Designing a minibinder for a Streptomyces DNA primase/polymerase domain protein

The target is a DNA primase/polymerase bifunctional N-terminal domain-containing protein from Streptomyces.

Target sequence: MTSTLLPRTHPGCAWLTETLLDPSPAYAGWQRERLAPVPSTGIWRVVEAPLYPSIDALCVLRMSGNAGPVLGSSDARRAWWLVAAGTATLLADVPGAVVHPGGWVLDCPAPGIGAGGRTWLHPPYGTGLLTPARLLREALLDAREMEVMER

Starting binder sequence: MKLTKEELIEALKQARKDFDEVSKENLEHEKKHGITNKDANRILSSSLDYLFELRVELKKELK

Every structure here, and every verdict on whether binding rises, falls or holds, is computed rather than measured.

1. Which direction does predicted affinity move with lysine 38 to arginine and asparagine 41 to valine, both in the binder's second helix? Upward, and this candidate becomes the current lead. Lys38 only grazes the target's Glu33, whereas arginine forms a salt bridge with it and a hydrogen bond to Thr4. Val41 gives up asparagine's hydrogen bond to the backbone of target Gly114 and just brushes that loop. Arginine's longer reach may explain the gain, but neither edit is tested alone.

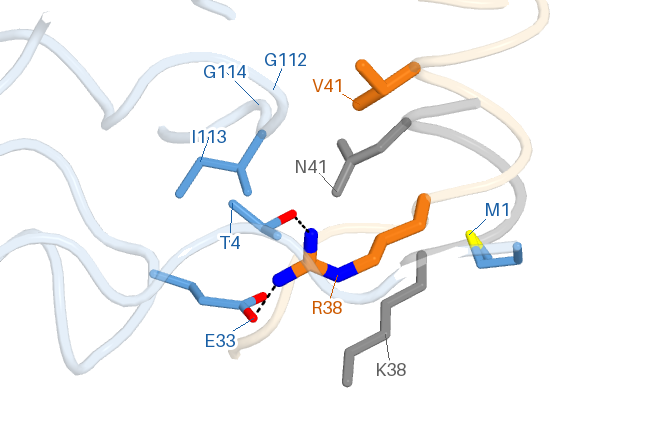
Lysine 38 to arginine and asparagine 41 to valine near target Thr4, Glu33 and Gly112 to Gly114, with old side chains gray, new ones orange and target residues blue. In every panel, a dashed line is a polar contact in that particular model; the discussion ignores those that don't recur across predictions.

2. Does leucine 58 to asparagine, late in the second helix, make the binder stick better in the model? No, it makes predicted binding far worse, and the edit is dropped. Leucine rests against the target's Glu150, while the shorter, polar asparagine finds no lasting partner. Binder Phe52 also loses touch with target Ile55 and Leu58, suggesting that this leucine helps seat the helix.

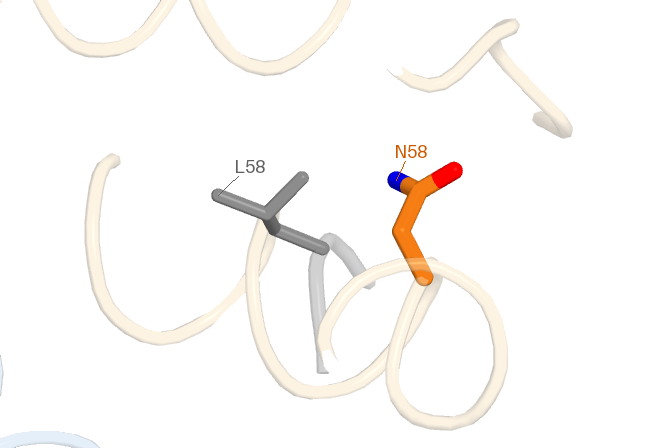
Leucine 58 to asparagine, with the old binder laid onto the new pose and no target residue close enough to draw.

3. Is the combination of threonine 36 to valine, arginine 55 to glutamine and lysine 59 to arginine bad news for binding? No, predicted binding rises, and all three edits enter the current lead. In the binder's loop, Val36 trades a hydrogen bond to the target's Gly114 backbone for nonpolar contact with Ala115, still touching Ile113. In the second helix, Gln55 stays against target Asp56 but surrenders the salt bridge. Arg59, replacing a lysine with no steady partner, pairs with target Asp56 and Asp142 and lies along Val60 and Met146. This candidate alone cannot apportion the credit.

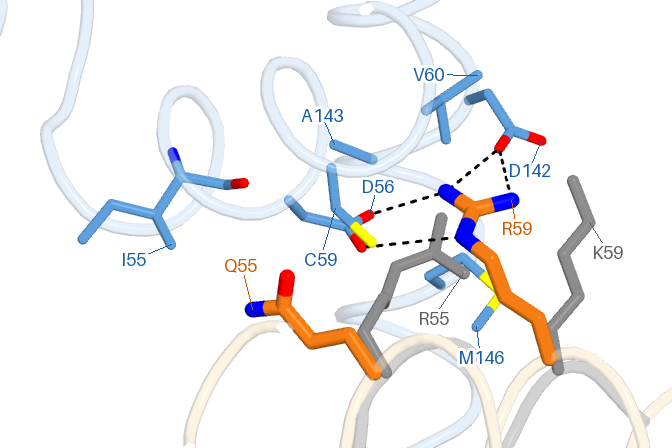
Arginine 55 to glutamine and lysine 59 to arginine beside target Asp56, Cys59, Val60, Asp142 and Met146.

4. Where does predicted affinity go with valine 41 to histidine, leucine 48 to tryptophan and phenylalanine 52 to histidine, all in the second helix? Sharply downward, so the current lead stands. His41 and Trp48 add hydrogen bonds to the target backbone at Gly114 and Leu121, respectively. His52 hydrogen-bonds to target Arg62 but loses phenylalanine's hold on target Ile55 and Leu58. New polar bonds may be poor payment for disturbing a hydrophobic patch, though no single edit can be blamed.

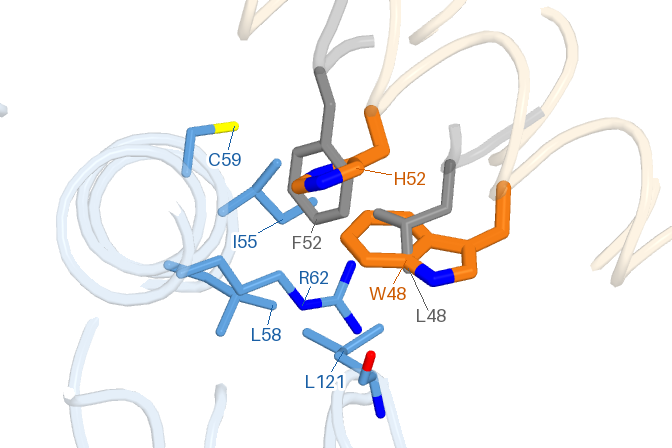
Phenylalanine 52 to histidine and leucine 48 to tryptophan among target Ile55, Leu58, Cys59, Arg62 and Leu121.

5. Does taking arginine 59 to lysine improve the binder's expected grip? No, predicted binding is worse, and arginine stays. Lysine still touches the target's Val60 and Met146, but the salt bridges to Asp56 and Asp142 disappear. Since the charge is unchanged, arginine's broad guanidinium group is probably what spans the acidic pair. This isolated edit supports a real contribution from Arg59 in candidate 3.

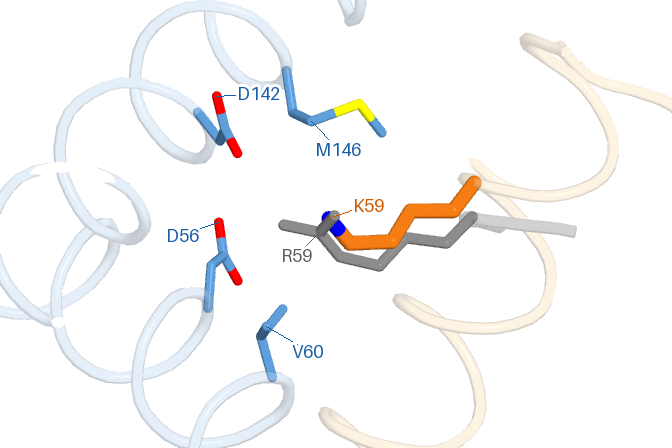
Arginine 59 to lysine beside target Asp56, Val60, Asp142 and Met146.

6. Is leucine 12 to histidine, in the first helix, bad news for binding? No, the prediction is about neutral, and the edit is not kept. Histidine hydrogen-bonds to the target's Glu150, which leucine hardly reaches. Meanwhile, binder Arg16 switches its salt bridge from Glu150 to Glu147, so the edit may merely reshuffle partners.

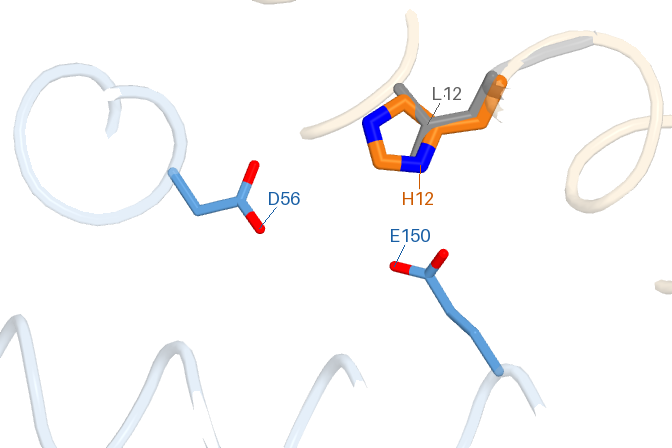
Leucine 12 to histidine near target Asp56 and Glu150.

7. Which way does computed affinity move with leucine 44 to valine and leucine 48 to valine, midway along the second helix? Far downward, and both leucines remain. Val44 still meets the target's Thr119, but Val48 loses Ile55 and scarcely reaches Leu121. Valine is shorter and less comfortable in a helix, so a packing gap and a weakened helix are both plausible causes.

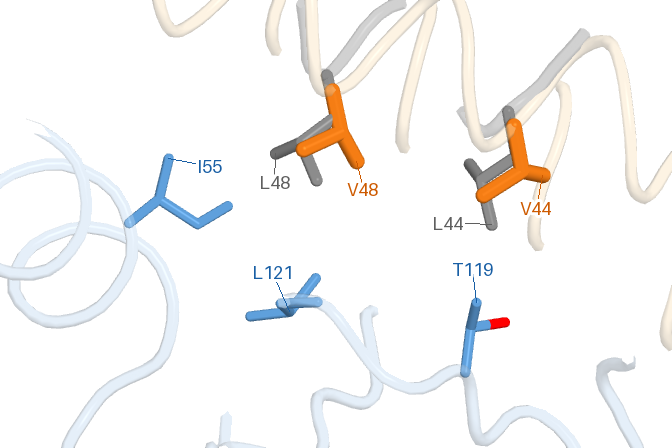
Leucine 48 to valine and leucine 44 to valine facing target Ile55, Thr119 and Leu121.

8. Does arginine 16 to phenylalanine, in the first helix, help the modelled binder hold on? No, predicted binding is much worse, and the edit is discarded. Arg16 lies against the target's Tyr52, hydrogen-bonds to it through its own backbone and forms a salt bridge with Glu150. Phenylalanine touches Tyr52 and Ile55 but makes neither polar link, and binder Phe19 and Asp20 lose their packing against Tyr52. The site seems to need a charged tip as well as bulk.

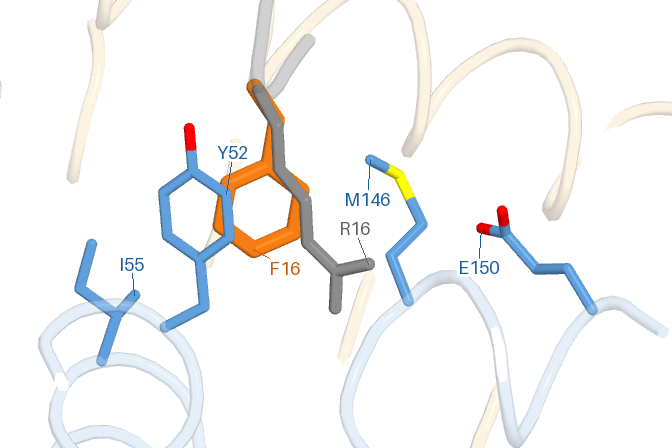
Arginine 16 to phenylalanine near target Tyr52, Ile55, Met146 and Glu150.

9. Does binding suffer with leucine 62 to phenylalanine, at the end of the second helix? No, predicted binding holds about level, and the current lead keeps leucine. Both side chains nestle against the target's Met146 and Met149. These flexible methionines apparently accommodate either hydrophobic shape without rewarding the larger one.

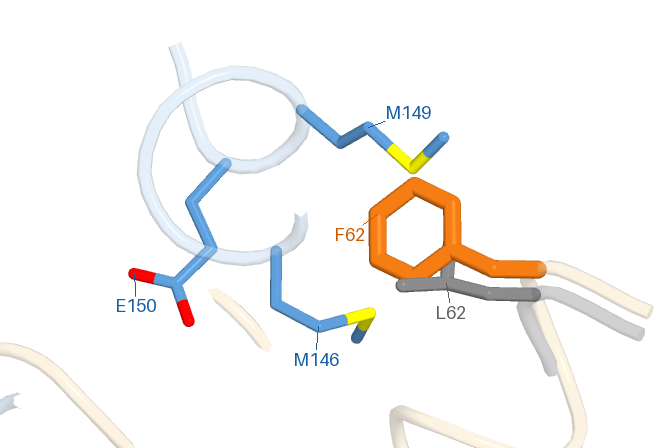
Leucine 62 to phenylalanine beside target Met146, Met149 and Glu150.

10. What direction does predicted affinity take with arginine 38 to asparagine and aspartate 49 to valine, both in the second helix? Steeply downward, so neither is adopted. Short, neutral Asn38 loses the salt bridge to the target's Glu33, and Val49 loses aspartate's faint touch on target Arg62. The missing bridge is the likelier cause, but the edits are not separated.

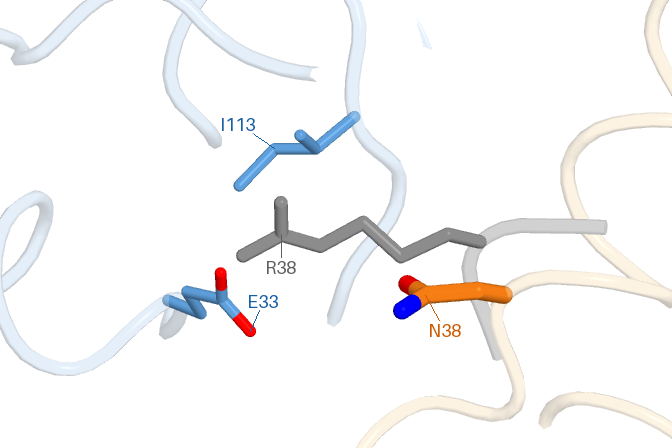
Arginine 38 to asparagine near target Glu33 and Ile113.

11. Do isoleucine 9 to tyrosine, leucine 51 to phenylalanine and leucine 58 to arginine together tighten modelled binding? No, they make it far worse, and the current lead is unchanged. In the first helix, Tyr9 adds a hydrogen bond to the backbone of target Glu150. In the second, Phe51 keeps leucine's contact with target Ile55, while Arg58 gains a salt bridge to Glu150 and a hydrogen bond to the Met146 backbone. These gains do not explain the fall. Binder Phe19 and Asp20 no longer press against target Tyr52, so the bulkier residues may shift the helices.

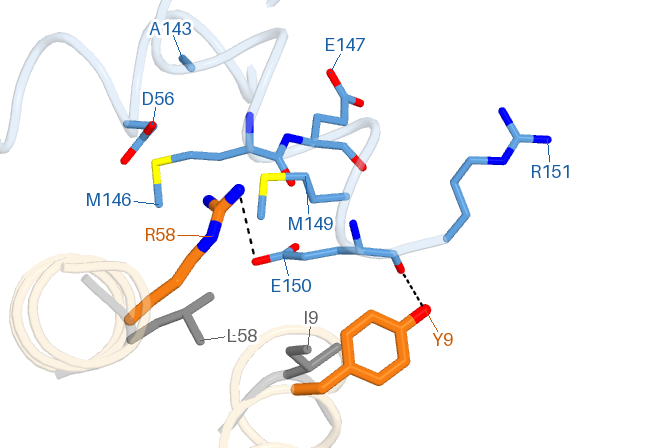
Leucine 58 to arginine and isoleucine 9 to tyrosine near target Met146, Glu147, Met149 and Glu150.

12. Is it bad news to combine arginine 16 to histidine, phenylalanine 19 to tyrosine and arginine 59 to lysine? Yes, predicted binding suffers badly, and the candidate is set aside. Its placement on the target is too uncertain for new contacts to be read. In the current lead, Phe19 in the first helix meets target Tyr52 and Ile55, and both arginines form salt bridges. Replacing either arginine alone is already costly, so losing both may unmoor the binder; tyrosine's share is unknown.

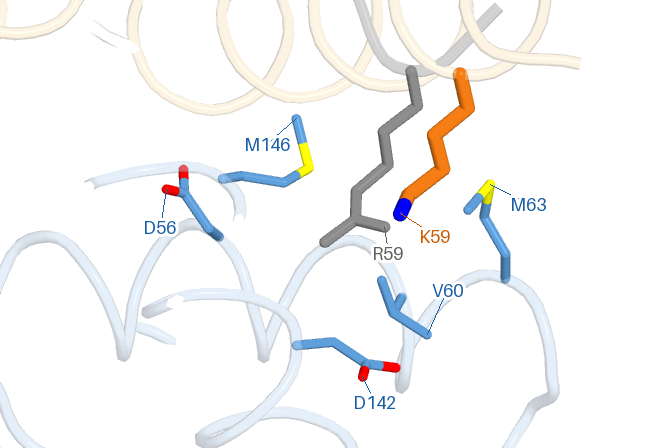
Arginine 59 to lysine with target Asp56, Val60, Met63, Asp142 and Met146.

13. Which way does expected affinity shift with valine 41 to aspartate? Upward, making this candidate the current lead. Aspartate keeps valine's contact with the target's Ile113 and adds a hydrogen bond to the Gly114 backbone, while binder Leu27 now reaches Gly117 in the same loop. Asparagine and histidine also make that bond, so it may not be the whole story. A compact, charged acceptor could suit this exposed backbone especially well.

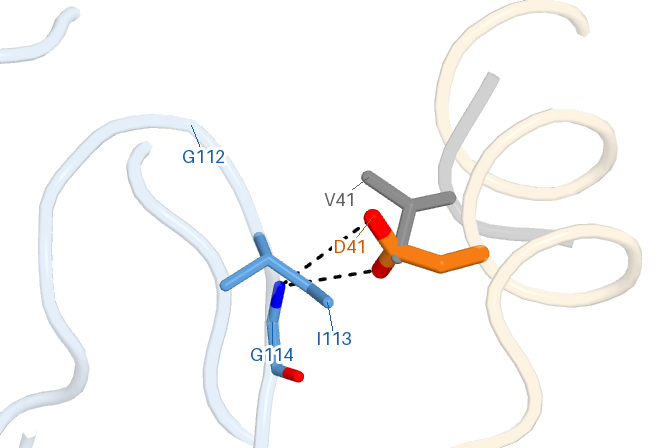
Valine 41 to aspartate beside target Gly112, Ile113 and Gly114.

14. Do arginine 38 to tyrosine and arginine 59 to lysine make the binder stick better in the model? No, predicted binding is worse, and both arginines stay. Tyr38 still touches the target's Ile113 but offers Glu33 a hydrogen bond in place of a salt bridge. Lys59 retains only target Val60, losing Asp56, Asp142 and Met146. The lysine edit hurts by itself, so tyrosine's effect remains unclear.

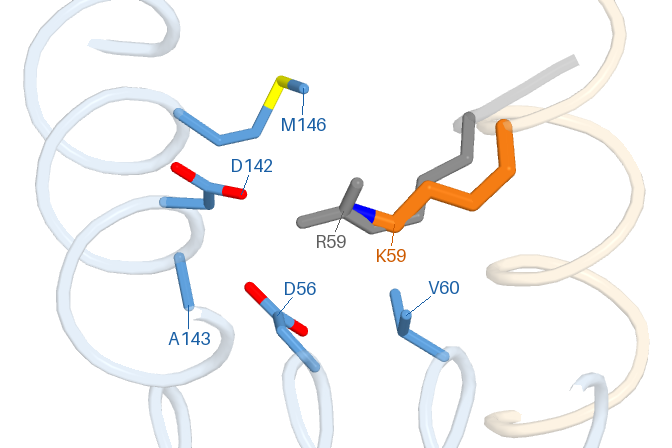
Arginine 59 to lysine near target Asp56, Val60, Asp142 and Met146.

15. Is serine 23 to glutamine, in the first helix, bad news for binding? Yes, predicted binding declines, and serine stays. Serine only skims the target's Ser74 and Gly117, whereas glutamine leans on Ser74 and hydrogen-bonds to its backbone. Binder Phe19 moves from Ser74 to Tyr52. Crowding is possible, but the contacts give no clear reason for the loss.

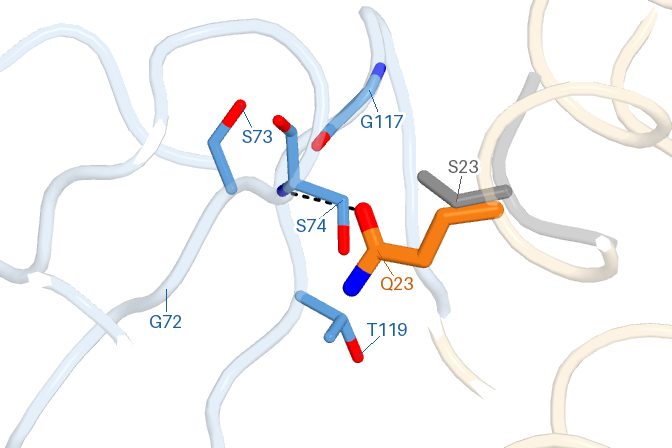
Serine 23 to glutamine near target Ser73, Ser74, Gly117 and Thr119.

16. Where does predicted affinity go with leucine 58 to phenylalanine? Nowhere much, and the edit is not carried forward. The ring touches the target's Met146 and Glu150 just as leucine does. Set beside the results with asparagine and, less directly, arginine, this suggests that the position needs a sizeable nonpolar side chain more than a particular shape.

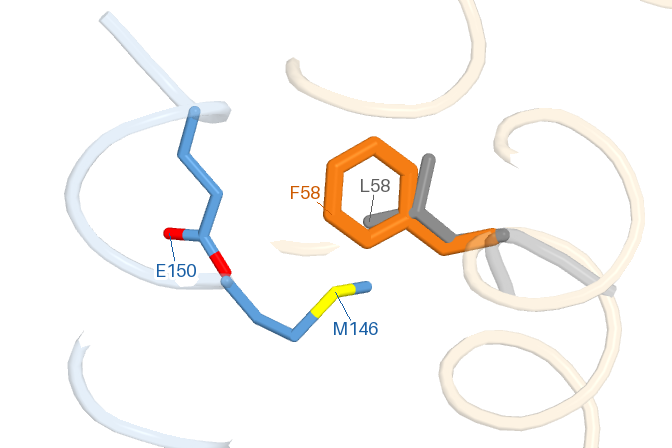
Leucine 58 to phenylalanine against target Met146 and Glu150.

The best design overall is candidate 13, which has a confidently modelled interface and is predicted to bind far better than the starting binder. It differs from the start at Val36, Arg38, Asp41, Gln55 and Arg59.

Final binder sequence: MKLTKEELIEALKQARKDFDEVSKENLEHEKKHGIVNRDADRILSSSLDYLFELQVELRKELK

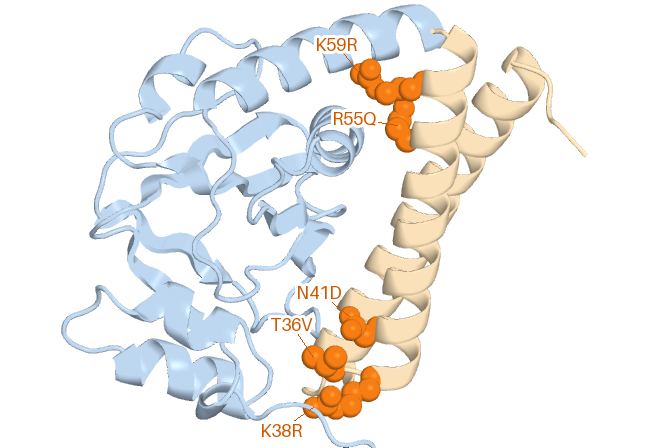
The whole final complex, with the target pale blue, the binder pale orange and side chains that differ from the start as orange spheres.

The predictions favor a binder with arginines facing this target's acidic residues: position 16 for Glu150 and neighboring Tyr52, position 59 for Asp56 and Asp142, and, on less direct evidence, position 38 for Glu33. They also favor aspartate over valine at 41, against the target's Gly114 backbone. Binder Asp20, never varied, links target Tyr52, Ser74 and Arg77, while Leu27, Glu30 and Val36 line the target's glycine-rich loop.

Along the second helix, the predictions favor hydrophobic side chains: Leu44 and Leu48 against target Thr119 and Leu121, Phe52 over target Ile55, Leu58 and Cys59, and leucine or phenylalanine at 58 and 62 near target Met146. They argue against shortening these residues or making them polar, swapping Arg59 for lysine, or enlarging Ser23 to glutamine. An added hydrogen bond alone is no reason to expect tighter binding, especially if established packing or a salt bridge is lost.